The target is an acyl dehydratase from Bauldia, or possibly one domain of it.

Target sequence: MIYDDIIVGSAHDFGAHTFTREEIKRFAGLYDPQHFHVDEDAAADSLLGGLCASGWHTASVMVGLLSRYFAREAERARLSGRPAAPMGPSPGFDDLRWIRPVYPDDTIAFVGEVSAKRVSKSRPQWGLVSIETTGANQKGEPVFSFIGHVFVARNAAP

Starting minibinder sequence: SPAGDFFYALYTSPPEEQLRILRDKLDKLESSGDDSPAVRAQIADVKLMIEAVKENGGISTFNF

Predicted starting complex, target first:
């Protein structure tokens, strides 16, 4: 997939992930050991009402699903003889929000909507693409959102 | 869950509604008759959130 293939307003299903109790504790024990992410009793006593995943765990899973999605789309384009290139680097994100806790055995599905694209004036072999990504649990309740920015090649890789 | 619904309503509401939600939660906690350390800690957290909304003109996400 290259810049010209990207359609503003298009929706992309990045996939879903089930957050198990054991992986919640493992991630948080290493990267975000706040008591409500690692200690069942402390979590139950908190405003969160029970053990829940670190927001950084949720964001890390999202980036993995998004990255694998676009790698698959580039490979599909290459195999069908269409122009393809790997995703470029990300210059950042905006409006990262964790708006509902993610509890053990929740399955979070992530969808990206392309909100904008523009050709880089200083690096015209690249376009900048903005994607509004949302995560929702198995009940359809939103848990996560952010606006990611990524450079996308305008020409196929060799 | 009731906790999930509380945080969702809080973080998707404008600041004046955030204060209403937080004050309602505080009133329920304080009138519960529960003087446990857990409820005292929850009360303290809600009071801190109220001050944050007043000082910053709102709160927008979990404080992880």

All the structures and binding outcomes described here come from computation, not measurement.

The first mutant changes the binder's Gln42 to Gly and Val46 to Ala, and the predicted call is worse. Both sit on helix 3, where Gln42 hydrogen-bonds to the backbone of target Asp45 and rests against target Ser46 and Leu47, while Val46 also meets Leu47. The mutant cannot be placed reliably, but trimming both side chains probably uncovers that leucine. The starting design remains the baseline.

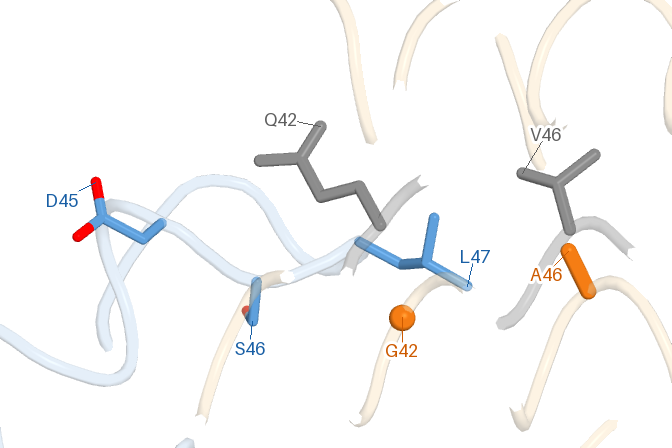
Gln42 to Gly and Val46 to Ala beside target Asp45, Ser46 and Leu47, with old side chains gray, new ones orange and target residues blue. Only one of the repeated predictions is pictured each time, with dashes for its possible hydrogen bonds; some don't hold up in repeat predictions, and the text doesn't count them.

Changing Phe7 to Tyr and Phe62 to Asp lowers predicted binding. Phe7, on helix 1, lies against target Leu47, Leu48 and Pro101, whereas Phe62, in the C-terminal loop, only grazes target Trp98. The new binding mode is uncertain. A hydroxyl may be unwelcome in that nonpolar patch, though the aspartate could equally be responsible.

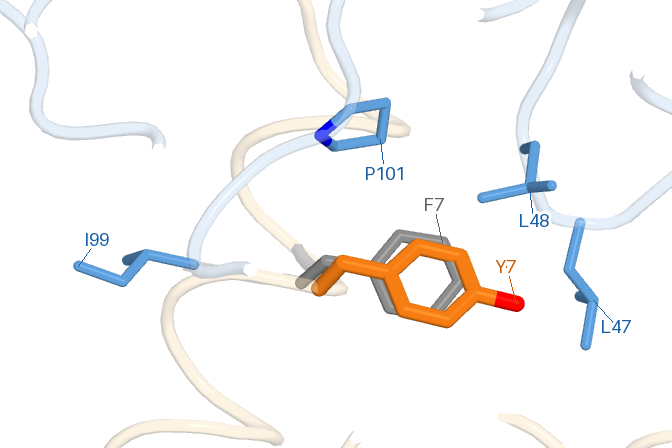
Phe7 to Tyr, with target Leu47, Leu48, Ile99 and Pro101.

With Ser60 to Lys and Phe62 to Ser, modelled engagement of the target intensifies. Lys60 keeps the main-chain hydrogen bond that Ser60 made to target Arg97. Ser62 replaces a glancing contact with hydrogen bonds to the backbone of target Trp98, including one from its own main chain. Exposed backbone plausibly suits a small polar partner, although the substitutions are not separated. Both enter the baseline.

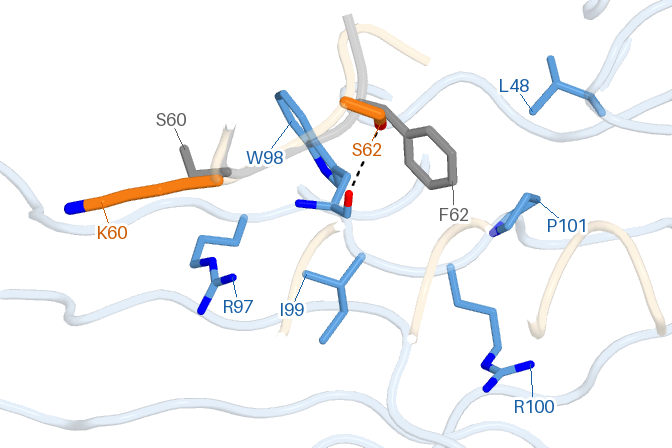
Ser60 to Lys and Phe62 to Ser near target Arg97, Trp98 and Ile99.

For Gly4 to Ser, Asp5 to Ser, Tyr11 to Arg and Ala38 to Thr together, the prediction is far worse. In the baseline, Gly4 hydrogen-bonds to target Arg100, Asp5 forms a salt bridge with it, Tyr11 contacts target Arg97 and Ile99, and Ala38 touches target Asp45. No dependable model emerges. Removing an acid while adding an arginine probably sits badly with this basic stretch of the target.

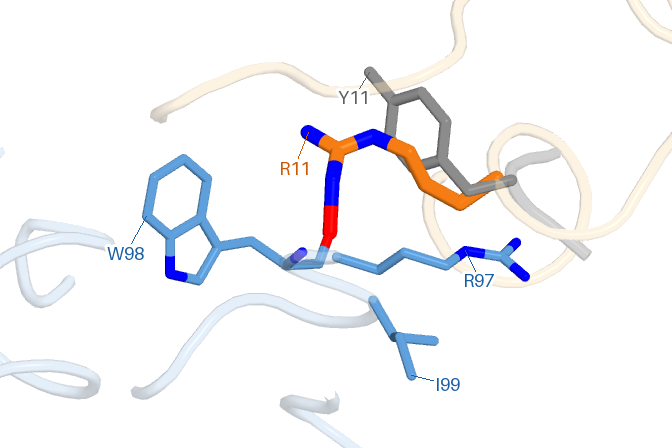
Tyr11 to Arg, with target Arg97, Trp98 and Ile99.

Combining Gly4 to Ser, Tyr11 to Ile and Thr61 to Asn raises predicted binding. Ser4 adds a side-chain hydrogen bond to target Arg100. Ile11 keeps the main-chain bond to target Arg97 but gives up tyrosine's packing against Ile99. Thr61 bonded to the backbone of target Trp98, and the longer amide of Asn61 reaches that of Leu96 too. These polar gains may outweigh the losses, which include Ser62's main-chain bond to Trp98. All three are carried forward.

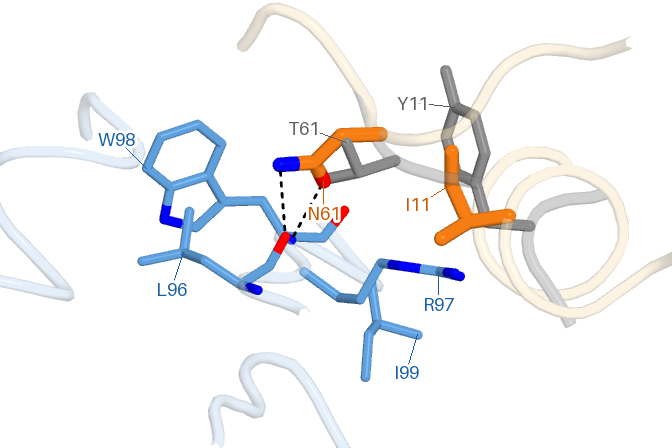
Thr61 to Asn and Tyr11 to Ile along target Leu96, Arg97, Trp98 and Ile99.

Computed engagement wanes when Pro37, on helix 3, becomes Glu. Neither residue holds a lasting contact, so the effect looks indirect. Binder residues 60, 62 and 63 gain hydrogen bonds, but Tyr8 loses its backbone bond to target Ile99, and Asn61 lets go of target Leu96 and Arg97. Perhaps proline helps set the helix's position.

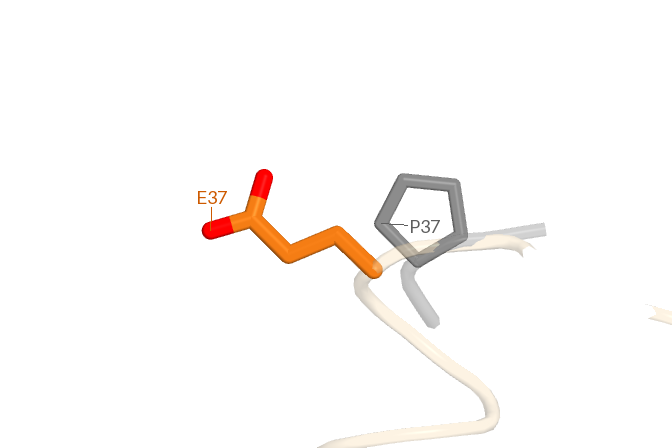
Pro37 to Glu, with no target residue near enough to draw.

Lys28 to Glu makes no appreciable difference to the prediction. This helix 2 position stays clear of the target with either charge. Elsewhere, binder Met49 picks up target Leu47 while Asn61 stops leaning on target Trp98. The baseline is unchanged.

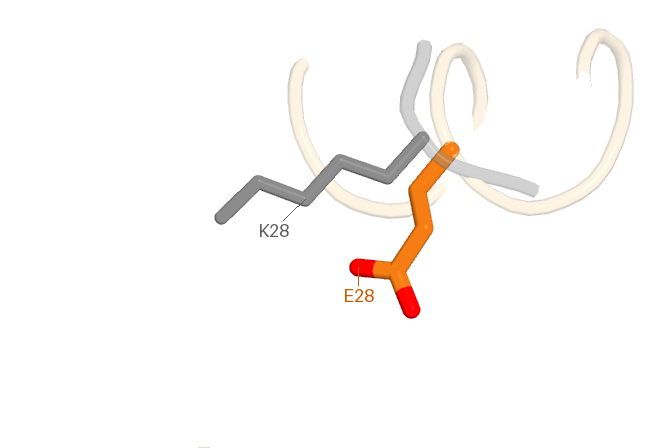
Lys28 to Glu, with no target residue close enough to show.

Here Ser4 to Gly, Ile11 to Ala, Asp24 to Ala and Ala41 to Gly lower expected binding. Gly4 keeps only the main-chain bond to target Arg100. Ala11 retains its bond to target Arg97 and touches Ile99, while positions 24 and 41 remain out of contact. Binder Ser62 and Asn63 also lose their bonds to target Trp98 and Gln34. The missing hydroxyl at position 4 is one plausible cause among several.

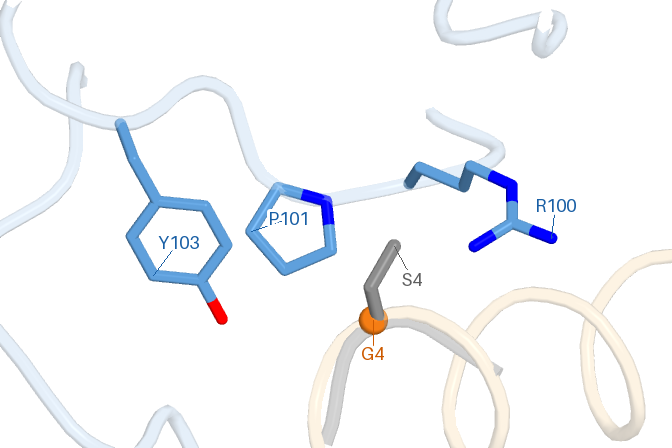
Ser4 to Gly beside target Arg100, Pro101 and Tyr103.

Modelled engagement falls sharply with Ile11 to Leu and Asn61 to Leu. Leu11 gains packing against target Ile99 but loses the bond to Arg97. Leu61 still touches target Trp98, yet its side chain cannot hydrogen-bond to the Leu96 and Trp98 backbone. Binder residues 62 to 64 shed contacts too, suggesting that hydrophobic contact is a poor replacement for the loop's polar anchoring.

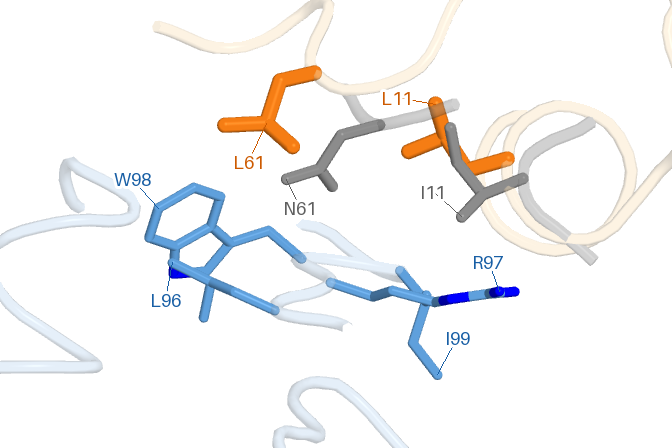
Asn61 to Leu and Ile11 to Leu along target Leu96, Arg97, Trp98 and Ile99.

Asp5 to Glu, Ala38 to Ser, Ser62 to Phe and Asn63 to Met give a worse prediction. Glu5 preserves both the salt bridge to target Arg100 and the like-charge approach to Glu141, and Ser38 still meets target Asp45. Phe62 forfeits the bond to target Trp98, while Met63 trades a bond to target Gln34 for contact with Trp56 and Trp98. The lost hydrogen bonds may be the cost, despite new contacts from binder Phe64.

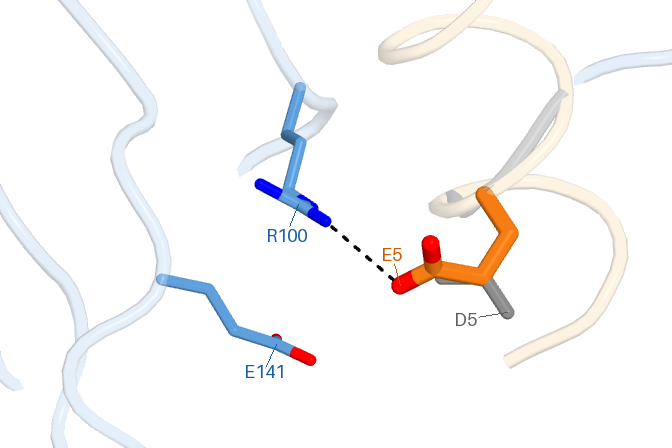
Asp5 to Glu, with target Arg100 and Glu141.

Changing Ser4 to Leu and Arg20 to Lys greatly lowers predicted binding. Ser4 was hydrogen-bonded to target Arg100, whereas Arg20, on helix 2, had no persistent partner. The mutant's placement is unreliable, but I suspect the leucine, which removes the hydroxyl and adds bulk at the interface.

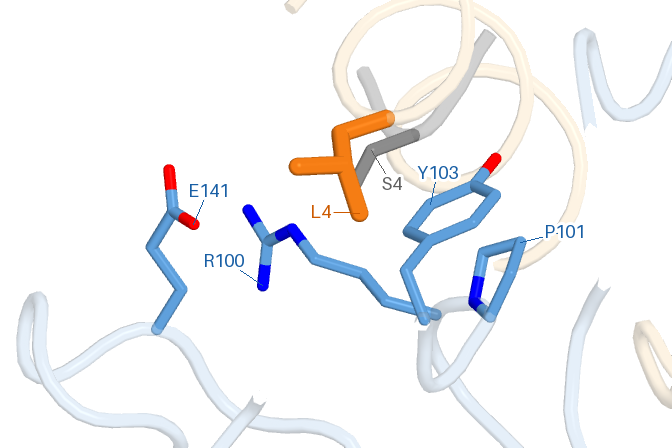
Ser4 to Leu near target Arg100, Pro101, Tyr103 and Glu141.

With Lys28 to Glu, Ser31 to Asn, Ala41 to Gly and the binder's Asp45 to Lys, computed engagement strengthens. The first three stay off the target, and Glu28 was neutral alone. Binder Asp45 only brushed target Leu47, whereas Lys45 lies against it, presumably using its long aliphatic stem. That is the likeliest explanation, though it is not isolated. All four join the baseline.

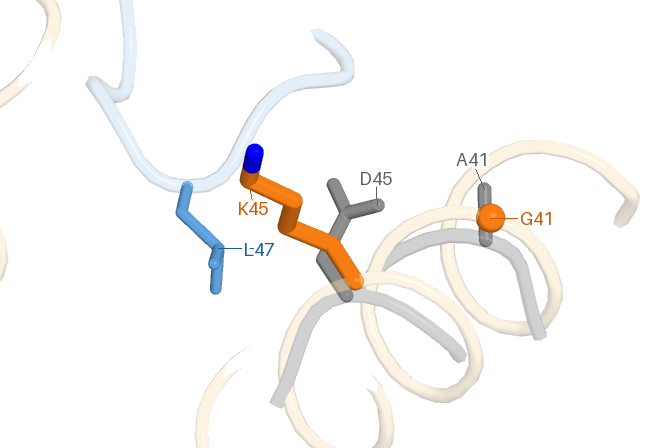
Binder Asp45 to Lys and Ala41 to Gly, with target Leu47.

For Ser4 to Ala, Ala44 to Arg and Ser62 to Phe, the predicted call is worse. Ala4 loses the hydrogen bond to target Arg100, and Phe62 loses the one to target Trp98, leaving only light contacts. Position 44, on helix 3, finds no regular partner either way. Binder Asn63 also releases target Gln34. The result is consistent with both serine hydroxyls being useful.

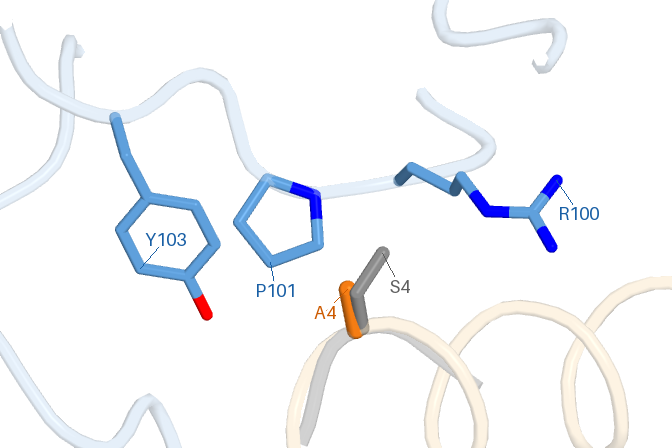
Ser4 to Ala beside target Arg100, Pro101 and Tyr103.

Together, Asp5 to Glu, Ile11 to Val, Ala38 to Leu and Phe64 to Val lower expected binding drastically. In the baseline, Asp5 pairs with target Arg100, Ile11 makes only light contacts and Ala38 meets target Asp45. Phe64 nestles among target Leu48, Trp98, Arg100 and Pro101, with a backbone bond to Gly55. No trustworthy arrangement is found. Valine may underfill that pocket, or leucine may crowd position 38.

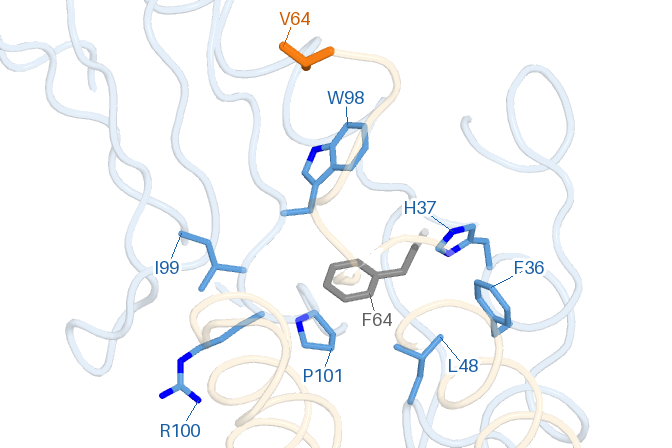
Phe64 to Val, laid onto the earlier design's pose, among target Phe36, His37, Leu48, Trp98, Ile99, Arg100 and Pro101.

Modelled engagement drops steeply with Ala38 to Tyr alone. Tyrosine still touches target Asp45, but binder Tyr8 loses its backbone bond to target Ile99, and Asn61 loses target Leu96 and Arg97. Gains at binder Ser62 and Asn63 do not compensate. The ring probably nudges the binder out of position, and every mutant with a larger residue here has fared worse.

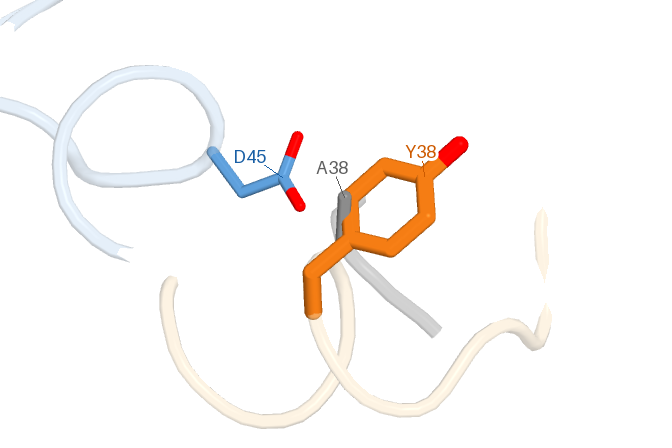
Ala38 to Tyr beside target Asp45.

Ala52 to Glu gives a better prediction and is kept. Neither side chain at this helix 3 position makes sustained contact with the target, so the contacts do not explain the gain.

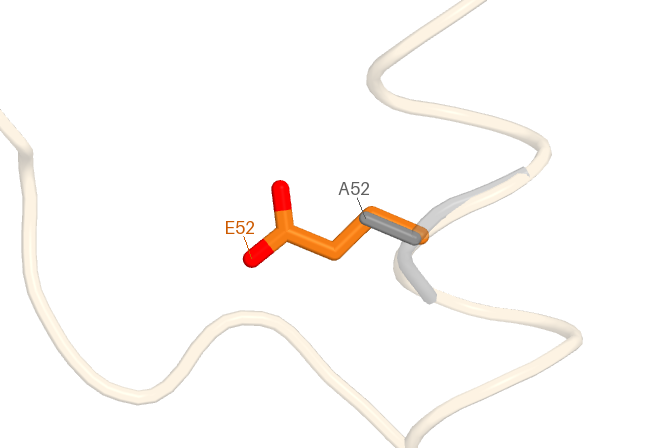
Ala52 to Glu, with no target residue within drawing range.

That mutant is the best overall, with a confidently modelled interface and far better predicted binding than the start. It carries Ser4, Ile11, Glu28, Asn31, Gly41, Lys45, Glu52, Lys60, Asn61 and Ser62.

Final sequence: SPASDFFYALITSPPEEQLRILRDKLDELENSGDDSPAVRGQIAKVKLMIEEVKENGGIKNSNF

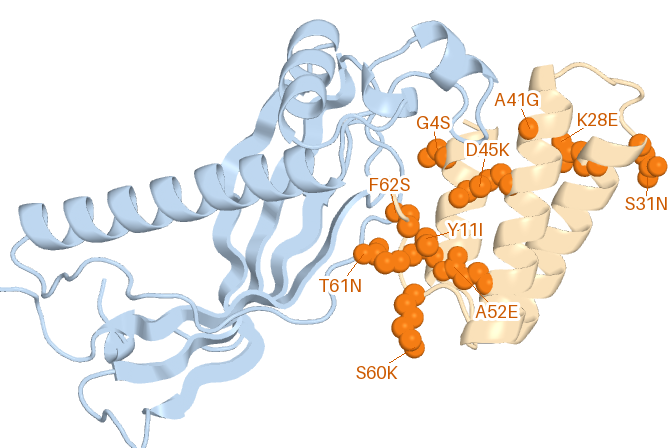
The final complex, with the target pale blue, the binder pale orange and side chains that differ from the start as orange spheres.

The predictions favor a binder that hydrogen-bonds along the target's Leu96 to Arg100 stretch while covering its Leu47 and Leu48, though most of the evidence comes from combined substitutions. For the polar stretch, they favor Asn61 and Ser62 against the target backbone, with Ser4 and Asp5 facing target Arg100. Binder positions 11, 60 and 63 contribute through their main chains, so their side-chain preferences are less clear.

For the leucines, the models favor nonpolar surface from binder Ala3, Phe7, Val46 and the stem of Lys45, with Gln42 also bonding to the backbone of target Asp45. The aromatic ring of binder Phe64 fills the space between target Leu48 and Trp98, and Tyr8 covers target Ile99 and Arg100.

The predictions argue for keeping Pro37 and a small Ala38. They argue against hydrophobic replacements at binder positions 4, 61 and 62 and, more tentatively, against trimming the side chains at 42, 46 and 64 or removing the acid at 5.